# Refining an antibody Fv against a Chloroflexota thioesterase

The starting design is an antibody Fv that sits across several strands and adjoining loops of its target, a thioesterase from a Chloroflexota bacterium.

Starting design: VH: EVQLVQSGAEVKKPGESLKISCKGSGYTFTFYRIHWVRQAPGQRLEWMGSINTTVGTPAYNQKFKDRFVFSLDTSVSTAYLQISSLKAEDTAVYYCARDERGAMAYWGQGTTVTVSS VL: DIQMTQSPSSVSASVGDRVTITCSASQGDFNLLNWYQQKPGKAPKLLIYHASSLESGVPSRFSGSGSGTDFTLTISSLQPEDFATYYCQYQEGIPFTFGGGTKLEIK

Target: MSVEVGMQTSWQKQVDAEMTADRWGNKGVMVLATPTLVGLLEGTAVRAIADHLEPGWATVGTHIDLRHLKATPVGDTLTLMAEVTAVDGRRVTFHVKAEDSTGVAGEGTHERVVIELARFLQRVGPTG

All structures and outcomes here are computed predictions, plausible but untested by experiment. Numbering is sequential along each chain. Binder residues carry VH or VL, and unprefixed residues belong to the target.

VH Phe31 lies against Met81, Ala82, Glu83, His95 and Lys97, with VH Tyr32 beside it on His95. VH Arg33 forms a salt bridge with Glu99, CDR-H2 covers Thr79, and CDR-H3 meets Glu107. VL rests on the loop residues Leu69, Lys70 and Thr102.

## 1. VL E92V

VL Glu92, in CDR-L3, only grazes Lys70. How does a candidate with valine here fare against the starting design?

It is predicted to fare about equally. Valine makes no lasting contact, so this position probably contributes little. The starting sequence remains the working design.

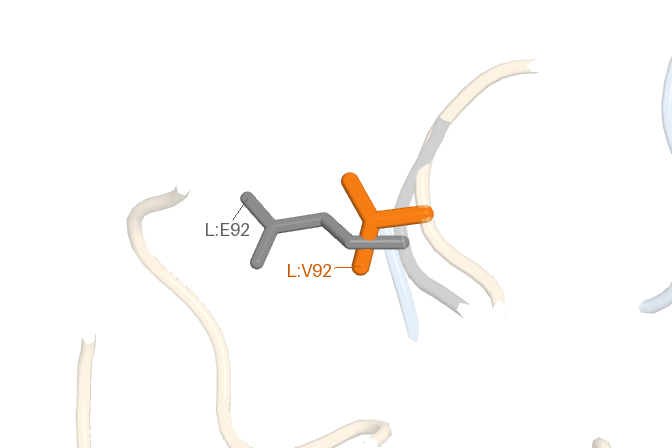
VL E92V is shown with the old side chain gray and the new one orange; target residues, blue in these close-ups, are too distant to appear. These views use one predicted model apiece and draw its polar contacts as dashes; some don't hold up in repeat predictions, and the text doesn't count them.

## 2. VH F31L + V55T + A59T + G102F

VH Phe31 covers the patch around Met81 and His95. More lightly, VH Val55 brushes Gln12 and Thr79, VH Ala59 brushes Ser101 and Thr102, and VH Gly102 brushes Leu69. Could these substitutions, spread over all three VH loops, cost the binder some grip?

Yes, the predicted grip loosens greatly, and the candidate is dropped. It cannot be placed reliably on the target, so no contacts explain the loss or single out a substitution.

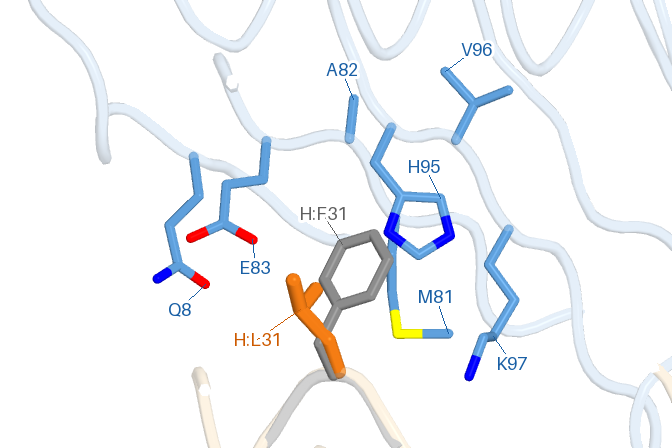
VH F31L is overlaid on the earlier design's pose, near Met81, Glu83, His95 and Lys97.

## 3. VH Y32W

VH Tyr32, in CDR-H1, packs against His95 and hydrogen-bonds to it. Say we put tryptophan here: gain, loss, or no real change in binding?

A predicted gain, and VH Y32W joins the working design. Tryptophan stays against His95 without the hydrogen bond, while VH Glu100 now lies near the like-charged Glu107. The broader ring probably packs well enough to outweigh both drawbacks.

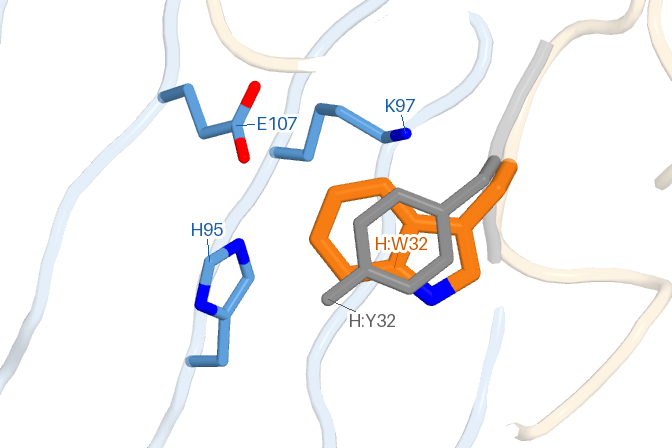
VH Y32W appears beside His95, Lys97 and Glu107.

## 4. VH T30Y

VH Thr30, also in CDR-H1, just reaches Met81. How does tyrosine here compare with the working design?

It is predicted to fare worse, so threonine stays. Tyrosine rests against Gln8 and hydrogen-bonds to it. These added contacts do not explain the loss, a reminder that touching more of the target need not help.

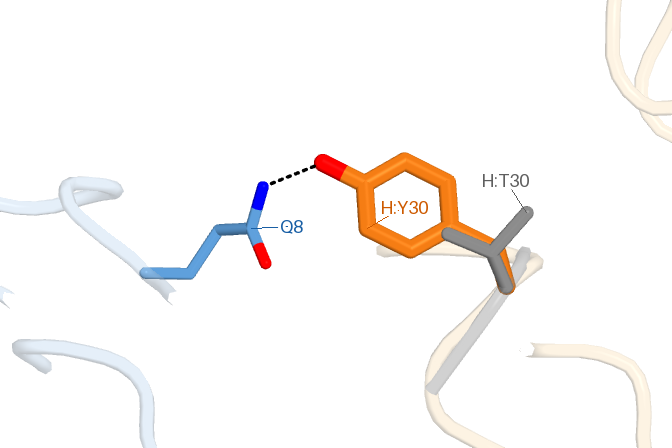
VH T30Y is shown with Gln8.

## 5. VH R101Y

VH Arg101, in CDR-H3, makes a backbone hydrogen bond to Glu107. Could tyrosine weaken the binder's hold?

No, the modelled hold tightens, and VH R101Y is carried forward. Tyrosine keeps the backbone bond and lies against Arg67, His95, Glu107 and Gly108, while VH Glu100 no longer sits close to Glu107. A flat ring probably covers these strands better than flexible arginine, and reduced charge repulsion may also help.

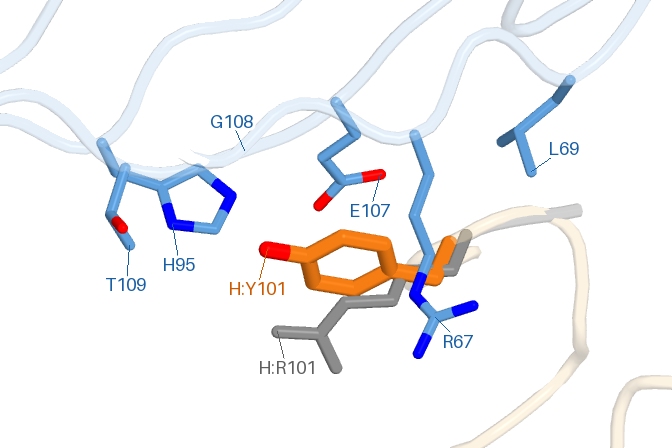
VH R101Y appears among Arg67, His95, Glu107 and Gly108.

## 6. VH T54V

VH Thr54, in CDR-H2, rests on Thr79 and Met81. Suppose it becomes valine: gain, loss, or no real change?

No real change is predicted, and the working design keeps threonine. The similarly shaped valine touches the same residues, suggesting that the hydroxyl matters little.

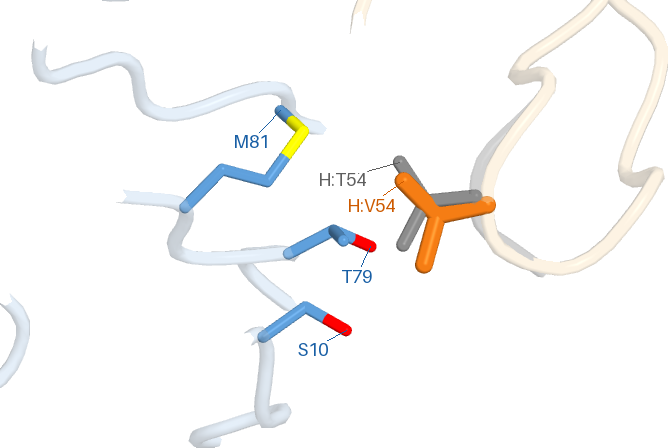
VH T54V is shown with Ser10, Thr79 and Met81.

## 7. VH F31L

VH Phe31 now contacts Met81, Ala82, Glu83, His95, Val96 and Lys97, with a backbone hydrogen bond to Lys97. How does leucine fare as the only substitution?

It fares worse in the prediction and is set aside. Leucine keeps the backbone bond and touches Gln8, Met81 and Glu83, but gives up the packing on Ala82 and on His95 through Lys97. VH Thr54 also loses Met81, and VH Tyr101 loses His95. The phenyl ring seems to bridge the strands and support neighboring contacts.

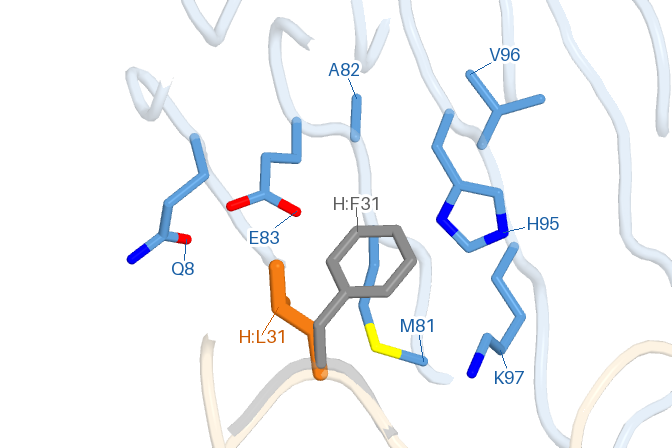
VH F31L appears with Gln8, Met81, Glu83, His95 and Lys97.

## 8. VH T53P + VH T54V + VH V55T + VL G93S

In CDR-H2, VH Thr53 has no stable contact, VH Thr54 lies on Thr79 and Met81, and VH Val55 skims Gln12 and Thr79. VL Gly93, in CDR-L3, makes no lasting contact. Could changing them together cost some grip?

No, the predicted grip tightens, and all four substitutions enter the working design. VH Pro53 grazes Met81 and Glu99, and VH Val54 adds Ser10 to its packing. VH Thr55 keeps the same faint contacts, and VL Ser93 gains none. Since VH T54V alone changes little, the other substitutions probably matter. Proline may stiffen the loop, but no candidate isolates its effect.

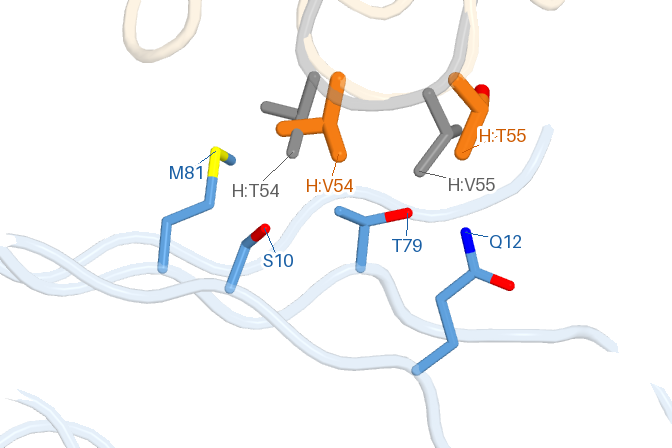
VH T54V + V55T is shown beside Ser10, Gln12, Thr79 and Met81.

## 9. VH F31W

VH Phe31 spans Met81 through Glu83 and His95 through Lys97. Say we enlarge it to tryptophan: gain, loss, or no real change?

A predicted loss, so phenylalanine stays. Tryptophan retains these contacts and adds packing and a hydrogen bond with Gln8, but VH Tyr101 comes off His95. The bulkier ring may disturb how CDR-H1 and CDR-H3 share that histidine.

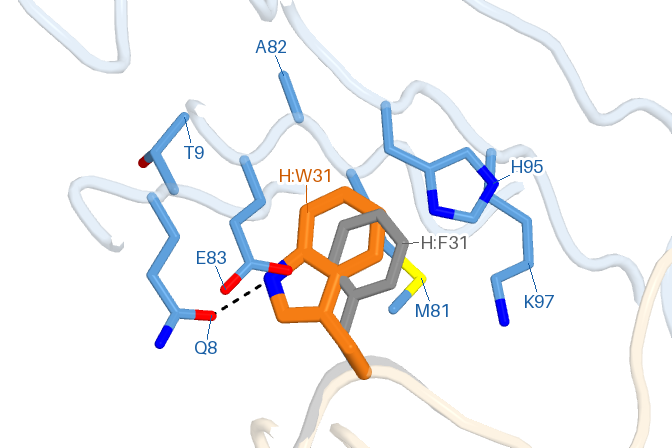
VH F31W appears among Gln8, Met81, Glu83, His95 and Lys97.

## 10. VH T30I + F31L + W32Y + Y101R

VH Thr30 brushes Gln8 and Met81, VH Phe31 bridges the Met81 and His95 strands, and VH Trp32 leans on His95. VH Tyr101 covers Arg67, His95, Glu107 and Gly108. How does a candidate replacing all four fare?

It is predicted to fare far worse and is discarded. VH Ile30 still makes only faint contact, and VH Tyr32 still meets His95. Packing shrinks to Met81 and Glu83 for VH Leu31, and to Glu107 for VH Arg101, although both backbone bonds survive. The loss plausibly comes from undoing two earlier gains while adding the unfavorable leucine, but the shares cannot be separated.

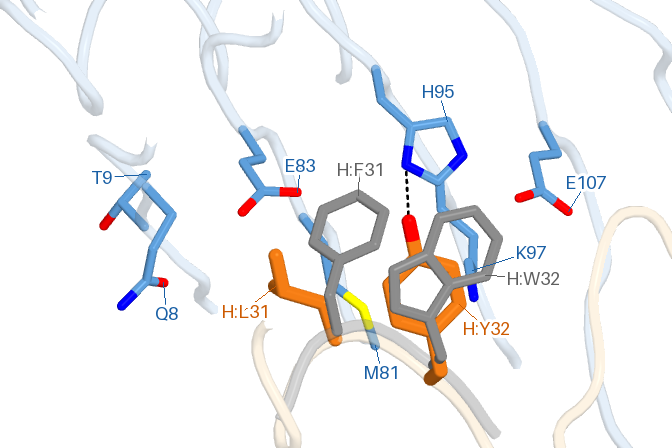
VH F31L + W32Y is shown with Met81, Glu83, His95, Lys97 and Glu107.

## 11. VH D99E + VH Y101F + VL N31S + VL F96Y

VH Asp99 sits near the like-charged Glu107, on which VH Tyr101 packs along with Arg67, His95 and Gly108. VL Asn31, in CDR-L1, has no stable contact, and VL Phe96, in CDR-L3, grazes Thr102. Could this combination loosen the grip?

Yes, the computed grip loosens, and none of the substitutions is kept. VH Glu99 packs against Val104, and VL Tyr96 hydrogen-bonds to Lys70 and the Thr102 backbone. VL Phe30 picks up Lys70, and VL His50 bonds to Arg67. VH Phe101 loses Arg67, which may hurt, but with so many contacts gained the cause is unclear.

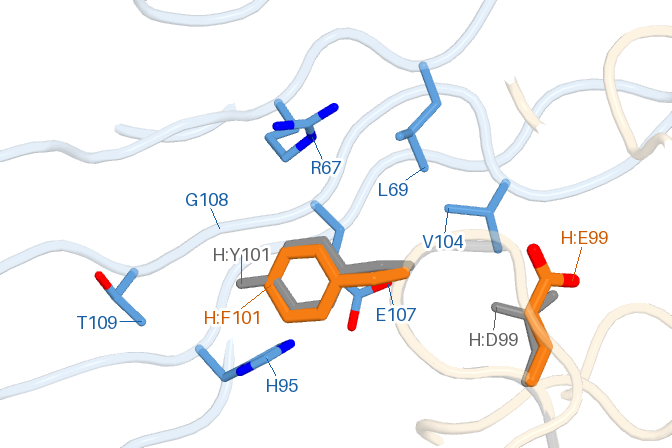
VH D99E + Y101F appears with Arg67, His95, Val104, Glu107 and Gly108.

## 12. VH W32D

VH Trp32 lies against His95. Suppose aspartate takes its place: gain, loss, or no real change?

A large predicted loss, so tryptophan stays. Aspartate forms a salt bridge with Lys97 but lands near Glu107, and neither it nor VH Tyr101 packs against His95. Lost aromatic packing and charge repulsion probably outweigh the new ion pair.

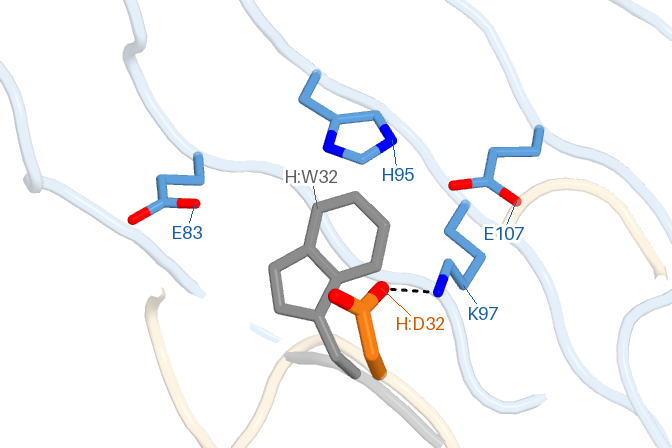
VH W32D is shown among Glu83, His95, Lys97 and Glu107.

## 13. VH F31L

VH Phe31 still bridges the Met81 and His95 strands. How does leucine fare now that CDR-H2 has changed?

It is again predicted to fare worse and is not adopted. Leucine keeps the backbone bond but packs only against Gln8, Met81 and Glu83, and VH Tyr101 again loses His95. The preference for phenylalanine appears to hold with either version of CDR-H2.

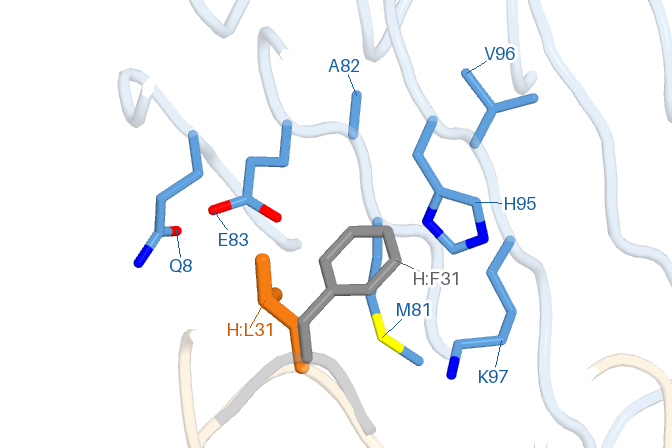
VH F31L appears beside Gln8, Met81, Glu83, His95 and Lys97.

## 14. VL S53N

VL Ser53, in CDR-L2, makes no lasting contact with the target. Could asparagine here cost any grip?

No, the predicted grip stays about as before, and serine is retained. Asparagine does not engage the target either, which probably explains the result.

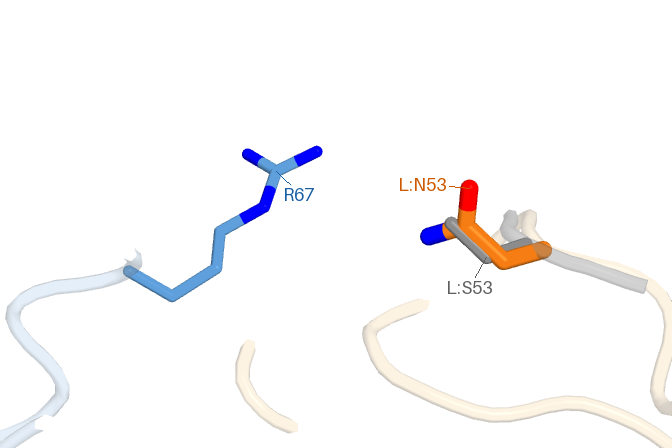
VL S53N is shown with Arg67.

## What this target wants from a binder

The best design overall is candidate 8, which carries VH Y32W + T53P + T54V + V55T + R101Y and VL G93S. It is predicted to bind far better than the start, and its interface is modelled with confidence.

Final design: VH: EVQLVQSGAEVKKPGESLKISCKGSGYTFTFWRIHWVRQAPGQRLEWMGSINPVTGTPAYNQKFKDRFVFSLDTSVSTAYLQISSLKAEDTAVYYCARDEYGAMAYWGQGTTVTVSS VL: DIQMTQSPSSVSASVGDRVTITCSASQGDFNLLNWYQQKPGKAPKLLIYHASSLESGVPSRFSGSGSGTDFTLTISSLQPEDFATYYCQYQESIPFTFGGGTKLEIK

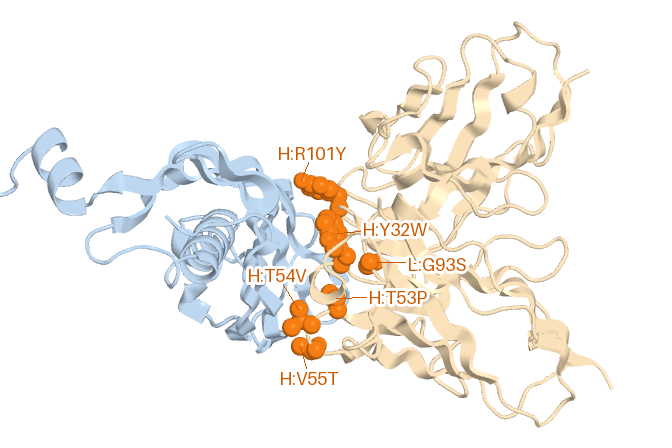
The final complex shows the target in pale blue and the binder in pale orange, with side chains that differ from the start as orange spheres.

The predictions favor aromatic rings gathered around His95: phenylalanine at VH 31 to bridge the strands, tryptophan at VH 32, and tyrosine at VH 101 reaching to Arg67 and Gly108. They also favor proline, valine and threonine at VH 53 to 55 with serine at VL 93, though the evidence supports these only as a group.

Around this core, VH Thr28 hydrogen-bonds to Glu83, VH Arg33 pairs with Glu99, and VH Asn52 bonds to Thr79. VL Leu32 covers Leu69, while VH Ala59 and VL Ile94 cover Thr102. None of these supporting residues is tested on its own.

The predictions argue against leucine or tryptophan at VH 31, tyrosine at VH 30 and especially aspartate at VH 32. Wherever a new hydrogen bond or salt bridge comes with lost packing on His95, predicted binding falls.